Editing a nanobody against a NifB/NifX family protein

An arginine, long-stemmed and positively charged, stands on a helix near the C-terminus of the target, a NifB/NifX family molybdenum-iron cluster-binding protein from Methanomassiliicoccales. The binder was a nanobody of 113 residues. All structures and binding changes described here came from a computational model assessing predicted interfaces, and none was measured.

Target sequence, possibly a single domain: MKICVSSTGETLESEVDDEFGMCEYFIVIDPNTMEYKALLNEASHSPTGTGAMAAQFVANLGVDVVLTGFVGPHAKRILKEAGIKIVEGVEGSVRSAIERYVKIIKQTSNS

Starting nanobody: QVQLQESGGGLVQPGGSLRLSCAASGTTYRLVYMGWYRQAPGKERELVASIFGTTLTKYAESVEGRFTISRDNVKNTLYLQMNSLKPEDTAMYYCRDEGTGSWGQGTQVTVSS

The two are predicted to dock like this:
């Protein structure tokens, strides 16, 4: 499983960025190993289509889920069409967001 | 230390509805990963619902379809909408910050004719 987090910086101690398309970095991590890469979001400097460009970039990375504050409607469509899950309203450090996500999805039942 | 305070409990007839609230007191406090638990007399405390962010929710099977967990980021408040209440839902209800492990004080829900 690969998790993508919109991030204000290059490390797991960076904050989750509240804007998916305008974040500085995408943190892509395997939560089983905690091995990660910080990837520069080049779409953040685009004059137009920033969210759509960022979403296409992330979709090409083969991630399963995006953790972020907010995803605009164009980016959301692209991510959903690629089969990528979206969790919005995420705040705090990148590390804490990853740990909390892993904890809730490992709850074994809705009971 | 954060303090969590539940409200909205009470006495209601079977089939009725209640909305519980959980608020952090005193300071800016983010309710990013939260849960509602309940404890009936003589039973262990059990998870009812949990929420991470604003969109990722999980429910106990016994309440799915009847209860809805939600969160208001502006008011920094966690909610539990309880519909179609049954006598079996009678319990003390607690909110919990799943990140820190902190508990609220609880609010009583009693479903009785």

Residues are numbered sequentially along each chain, not by an antibody convention. Each trial edited the best design so far, called the parent, and was compared with it.

Trial 1. The binder received Tyr33Met in CDR1 and Lys58Thr in CDR2. The starting design had no dependable placement on the target, so neither old residue had assignable contacts. Against the parent, the variant lost on predicted affinity. Its placement was also uncertain, and the effects of removing a ring and a positive charge could not be separated.

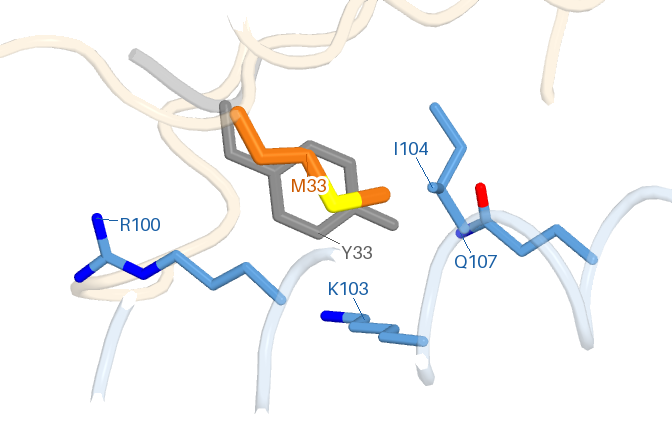
Tyr33Met is shown with the old side chain in gray, the new one in orange, and target residues Arg100, Lys103, Ile104 and Gln107 in blue. Only one of the repeated predictions is pictured each time, with dashes for its possible hydrogen bonds; some don't hold up in repeat predictions, and the text doesn't count them.

Trial 2. Arg30Gly removed a charged CDR1 side chain whose partners were likewise undefined. Engagement with the target was predicted to be roughly preserved. Gly30 made no consistent contact, and the arginine seemed to have contributed little. The parent was retained.

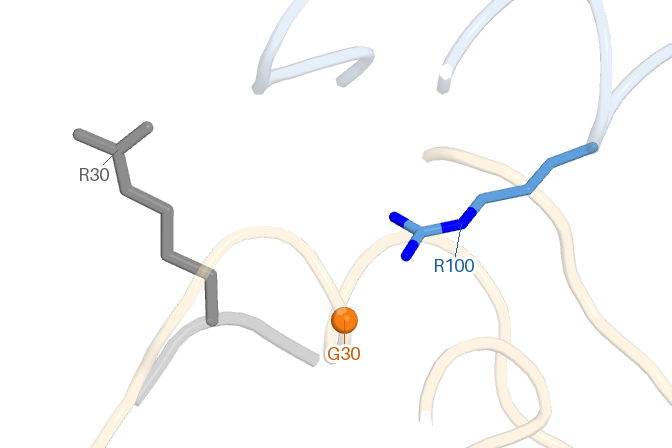
Arg30Gly is shown with target Arg100, the old binder laid onto the new pose.

Trial 3. Leu56Thr put a smaller, more polar residue in CDR2, at another position without defined contacts. The edit was predicted to be detrimental to binding. Lost hydrophobic surface may have been responsible, but the model could not place this variant reliably either.

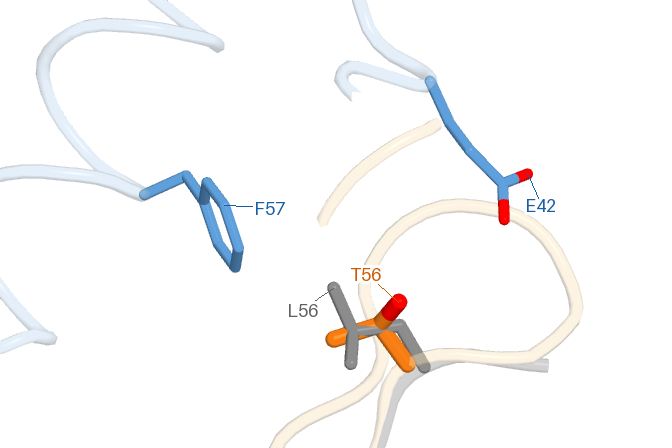
Leu56Thr is shown with target Glu42 and Phe57, the old binder laid onto the new pose.

Trial 4. Gly99Asp added a carboxylate to CDR3, where the glycine had no established partner. The modelled complex was far tighter, and the variant became the parent. The nanobody now had a well-defined position, with Asp99 lying against the target's helical Arg100 and forming a salt bridge to it. This charge pair probably anchored the binder, although replacing glycine may also have stiffened the loop.

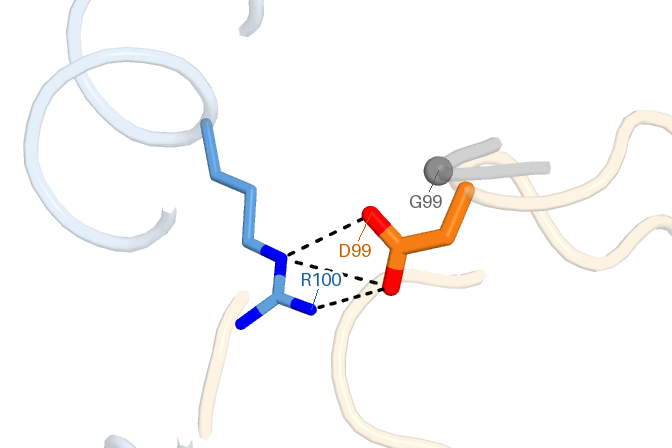
Gly99Asp is shown with target Arg100.

Trial 5. Tyr33Glu was combined with Thr54Asn in CDR2. Binder Tyr33 had rested on the target helix at Arg100, Lys103 and Ile104 and hydrogen-bonded to Gln107. Binder Thr54 had touched target Gly89 and hydrogen-bonded to the backbone of Glu88, through both its own backbone and its side chain. The target was predicted to be bound far worse than by the parent. No reliable pose remained, and either edit could have been the cause.

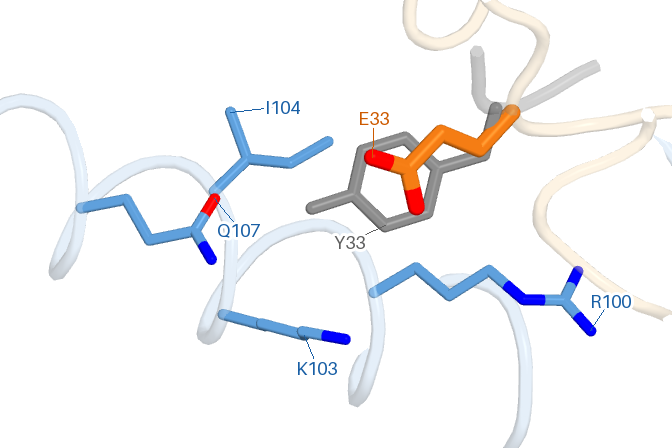
Tyr33Glu is shown with target Arg100, Lys103, Ile104 and Gln107.

Trial 6. Asp99Thr replaced the binder's salt-bridge partner for target Arg100 with a neutral residue of similar size. Predicted affinity fell steeply. The binder lost its defined position, suggesting that a hydroxyl could not stand in for the carboxylate.

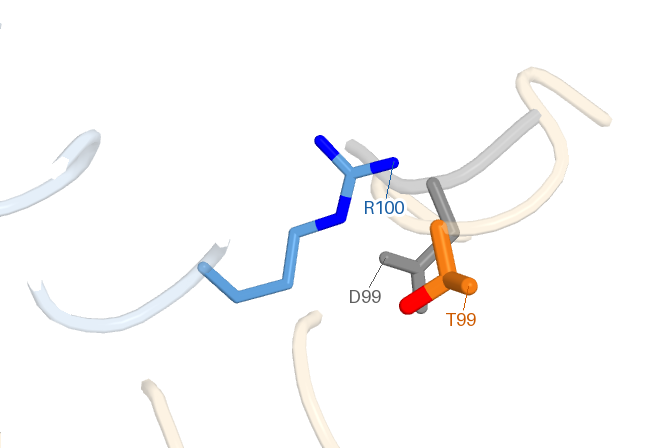
Asp99Thr is shown with target Arg100.

Trial 7. Tyr33His was paired with Tyr59Val in CDR2. Binder Tyr33 had lain along the target helix, whereas Tyr59 had only grazed target Ser109. The pair lost heavily on predicted affinity, and the pose became uncertain. The smaller, more polar ring at position 33 was the likelier cause, given the contacts at stake, but neither edit was tested alone.

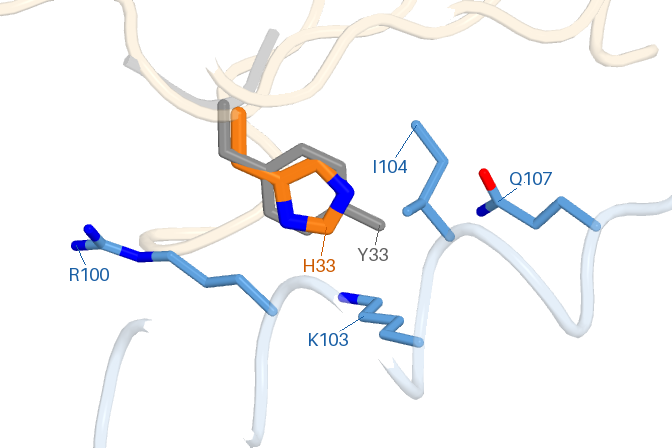
Tyr33His is shown with target Arg100, Lys103, Ile104 and Gln107.

Trial 8. Lys58Glu reversed the charge of a CDR2 residue that had leaned on target Ile104. Engagement was predicted to be severely impaired, and the model no longer settled on a pose. Lysine's long hydrocarbon stem can cover a nonpolar side chain while keeping its charge in water. The shorter glutamate may have brought a charge too close to that surface.

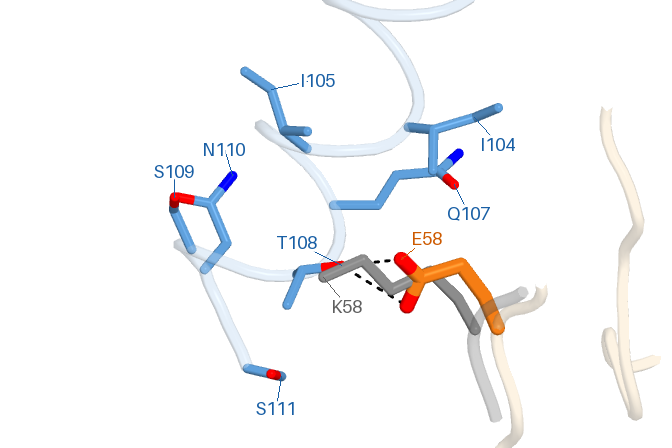
Lys58Glu is shown with target Ile104, Ile105 and the stretch from Gln107 to Ser111.

Trial 9. Leu56Phe enlarged a binder residue that had nestled against Val87 on a target strand and Tyr101 and Ile104 on the helix. The edit was predicted to be detrimental. Phe56 kept those partners and reached Ile105, while binder Phe52 newly touched target Leu67, so lost contacts did not explain the result. Since threonine had also fared worse, the site probably favored leucine's intermediate size and nonpolar character.

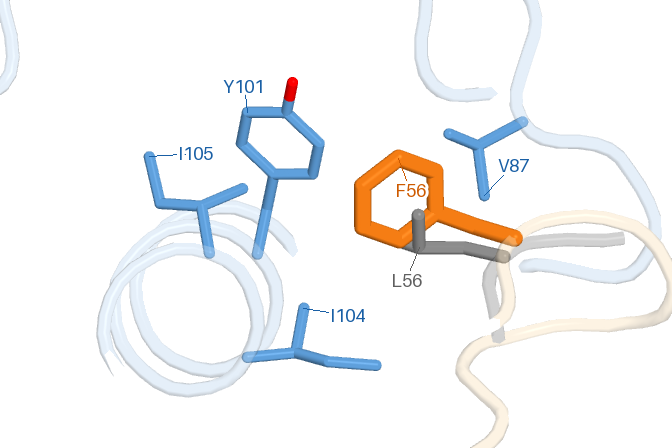
Leu56Phe is shown with target Val87, Tyr101, Ile104 and Ile105.

Trial 10. Tyr33Trp enlarged the binder ring that lay on the target helix and hydrogen-bonded to Gln107. The modelled complex was weaker. Trp33 still touched Arg100, Lys103 and Ile104 but lacked the hydrogen bond. In the binder's framework, Leu47 gained contact with target Gln107, and Arg71 lost a salt bridge to target Glu91. The bulkier ring may have nudged the nanobody out of its preferred position.

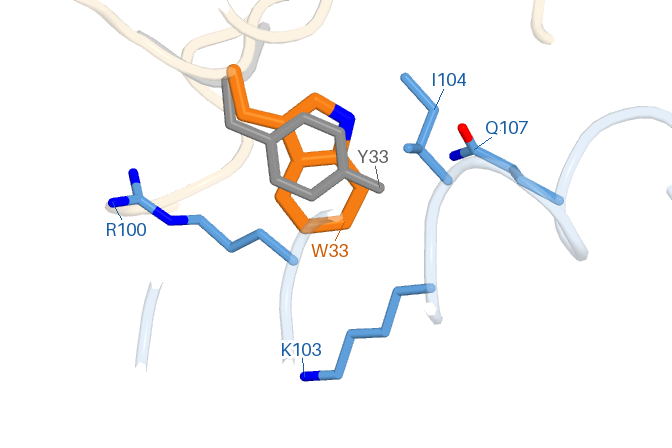
Tyr33Trp is shown with target Arg100, Lys103, Ile104 and Gln107.

Trial 11. Thr54Arg placed a long, positive side chain where the binder had gripped the backbone of target Glu88 and touched Gly89. The target was predicted to be bound worse than by the parent. Arg54 kept the bond between backbones and formed a salt bridge with Glu88, and binder Leu47 again met target Gln107. However, the side-chain bond to the target backbone and the Gly89 contact disappeared. An exposed charge pair was apparently worth less than threonine's close fit.

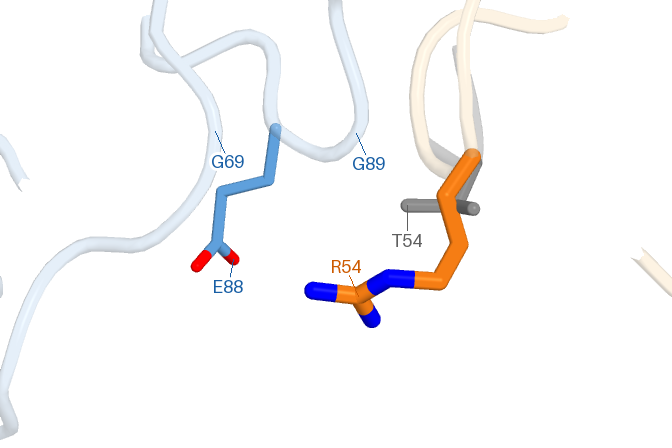
Thr54Arg is shown with target Gly69, Glu88 and Gly89.

Trial 12. Asp99Leu substituted a hydrophobic side chain for the binder aspartate paired with target Arg100. Predicted affinity dropped sharply, and the placement became unreliable. Glycine, threonine and leucine had now all fared far worse than aspartate, pointing to negative charge as the important property.

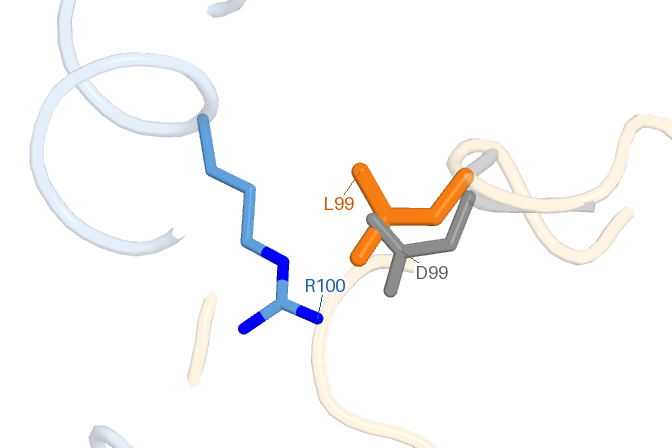
Asp99Leu is shown with target Arg100, the variant laid onto the parent's pose.

Trial 13. Phe52Leu reduced a CDR2 side chain that had contacted target Val87, Val90, Ala97, Arg100, Tyr101 and Ile104. The variant won on predicted affinity and became the parent. Leu52 gave up Val90 and Ala97 but kept the rest. The smaller, flexible side chain may have seated more comfortably between strand and helix. As at position 56, touching more residues did not mean a better design.

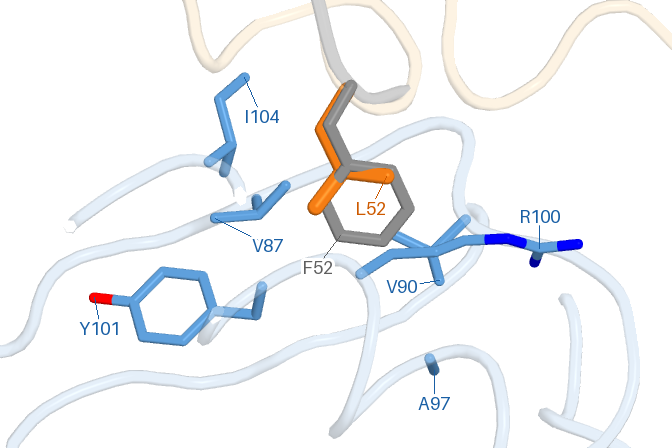
Phe52Leu is shown with target Val87, Val90, Ala97, Arg100, Tyr101 and Ile104.

Trial 14. Val32Ser in CDR1 accompanied Thr54Pro. Binder Val32 had touched target Glu91 and Arg100, and Thr54 had hydrogen-bonded to the Glu88 backbone. Engagement was predicted to be greatly impaired, and no trustworthy pose emerged. Proline lacks both a backbone NH and a hydroxyl, and serine offers less nonpolar surface than valine, so either edit could have contributed.

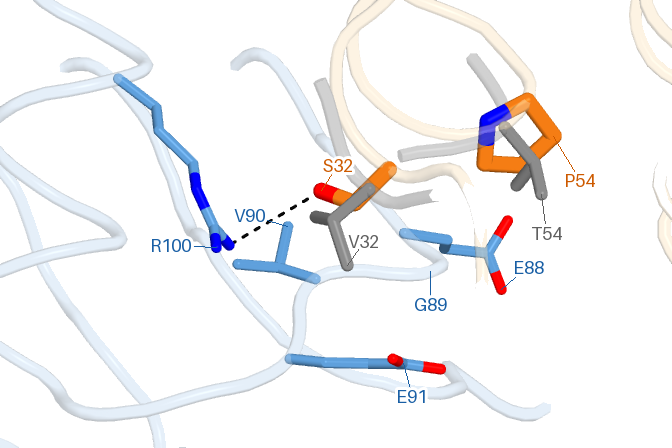
Thr54Pro and Val32Ser are shown with target Glu88, Gly89, Val90, Glu91 and Arg100.

Trial 15. Arg30Asn shortened and neutralized a CDR1 residue that had formed a salt bridge with Glu91 in a target loop. The edit was predicted to be about neutral for binding, and the parent stayed. Asn30 hydrogen-bonded to Glu91 instead. Together with the earlier glycine result, this suggested that position 30 did not need a charge.

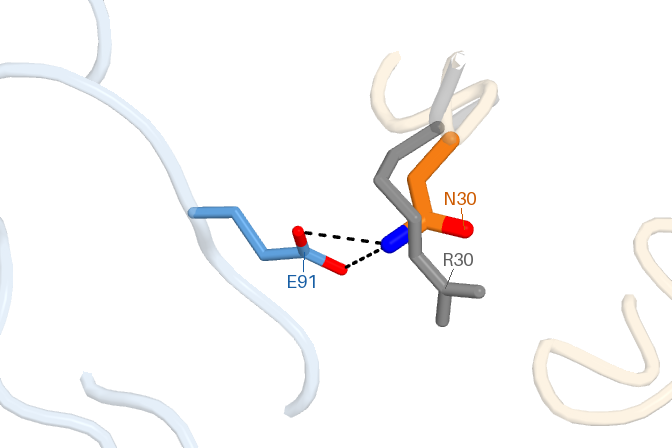
Arg30Asn is shown with target Glu91.

Trial 16. Arg30Asn was next combined with the neighboring Tyr29Lys. Binder Arg30 had paired with target Glu91, while Tyr29 had made no lasting contact. The modelled complex was tighter, and both edits were carried forward. Asn30 touched and hydrogen-bonded to Glu91, and binder Thr55 gained a hydrogen bond to the backbone of target Ile86. Because Arg30Asn alone had tied, the gain seemed to require Lys29, by itself or in combination. Lys29 had no consistent partner, so its effect was presumably indirect.

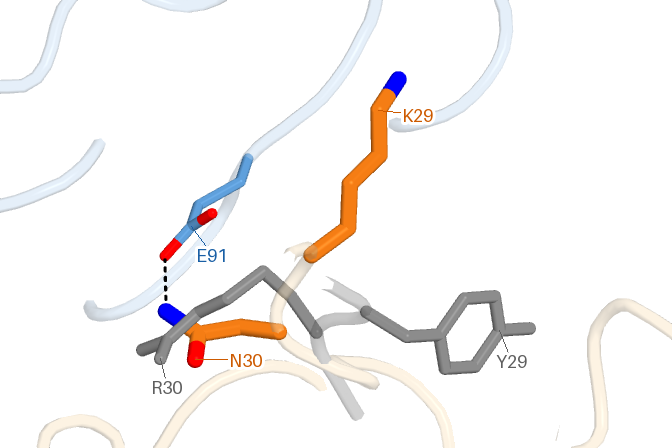
Arg30Asn and Tyr29Lys are shown with target Glu91.

Trial 17. Lys58Glu was tried on the current parent, whose lysine lay across target Ile104 and Ile105. The target was predicted to be bound far worse. Glu58 kept Ile104 and hydrogen-bonded to Thr108, and binder Ser50 gained contact with Ile104. However, Glu58 no longer reached Ile105, and the bond from binder Thr55 to the Ile86 backbone was lost. As in trial 8, a short acidic side chain seemed ill suited to this nonpolar patch.

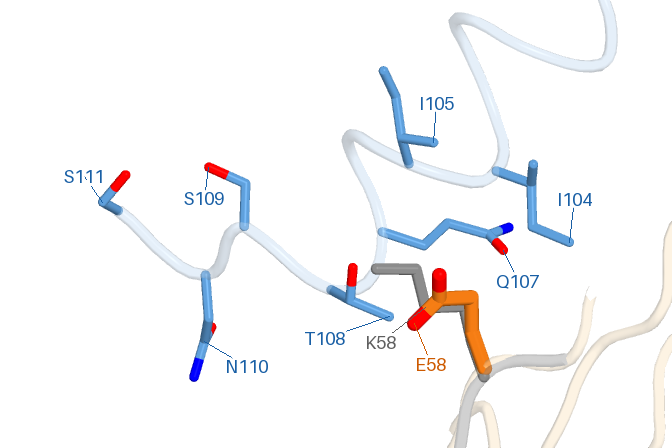
Lys58Glu is shown with target Ile104, Ile105 and the stretch from Gln107 to Ser111.

Trial 18. Tyr33Ser removed the binder ring that covered target Arg100, Lys103 and Ile104. Predicted affinity slipped. Ser33 reached only Arg100, and a new salt bridge between binder Glu98 and target Lys103 did not make up the difference. With tryptophan also inferior, tyrosine appeared to be the best size for this surface.

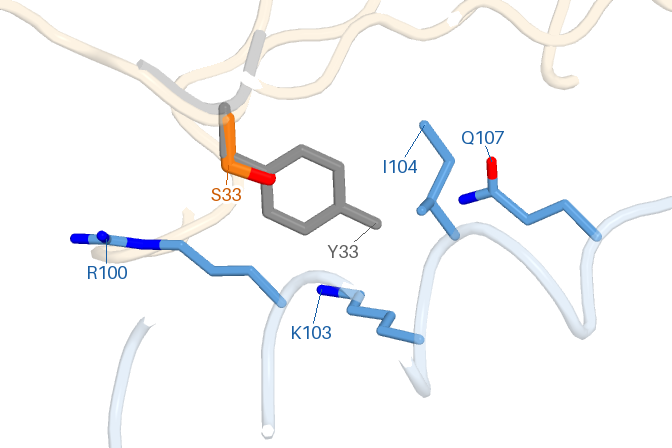
Tyr33Ser is shown with target Arg100, Lys103, Ile104 and Gln107.

The best design overall came from trial 16 and carried Tyr29Lys, Arg30Asn, Phe52Leu and Gly99Asp. It was predicted to bind far better than the starting nanobody, through a confidently modelled interface.

Final nanobody: QVQLQESGGGLVQPGGSLRLSCAASGTTKNLVYMGWYRQAPGKERELVASILGTTLTKYAESVEGRFTISRDNVKNTLYLQMNSLKPEDTAMYYCRDEDTGSWGQGTQVTVSS

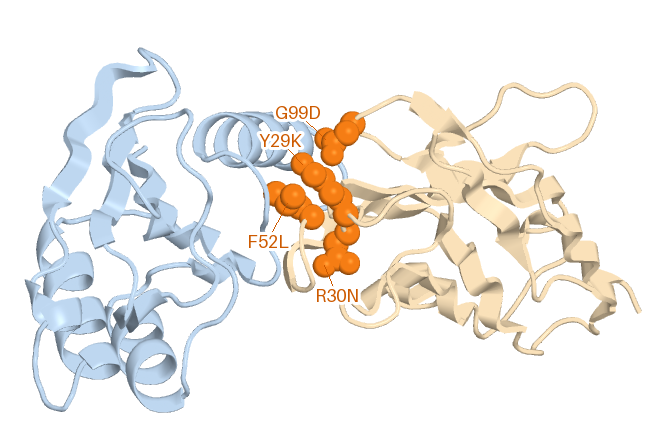
The final complex is shown with the target in pale blue, the binder in pale orange, and the side chains that differ from the start as orange spheres.

Against this target, the predictions favored above all an aspartate at binder position 99, paired with target Arg100. Beside that anchor, they favored leucines at binder positions 52 and 56 for the hydrophobic surface of target Val87, Tyr101 and Ile104. They preferred tyrosine at binder position 33, lying along the helix, and lysine at 58, across target Ile104 and Ile105. At the target strand, they favored threonine at binder position 54 to hydrogen-bond with the Glu88 backbone. Binder Thr55, Val32 and Ser50 added contacts but were never varied alone. Position 30 was tolerant, with asparagine there doing best alongside Lys29.

The predictions disfavored neutral residues at binder position 99, glutamate at 58, phenylalanine at 52 or 56, tryptophan or serine at 33, and arginine at 54. Extra bulk or an extra salt bridge did not compensate for the loss of a close fit.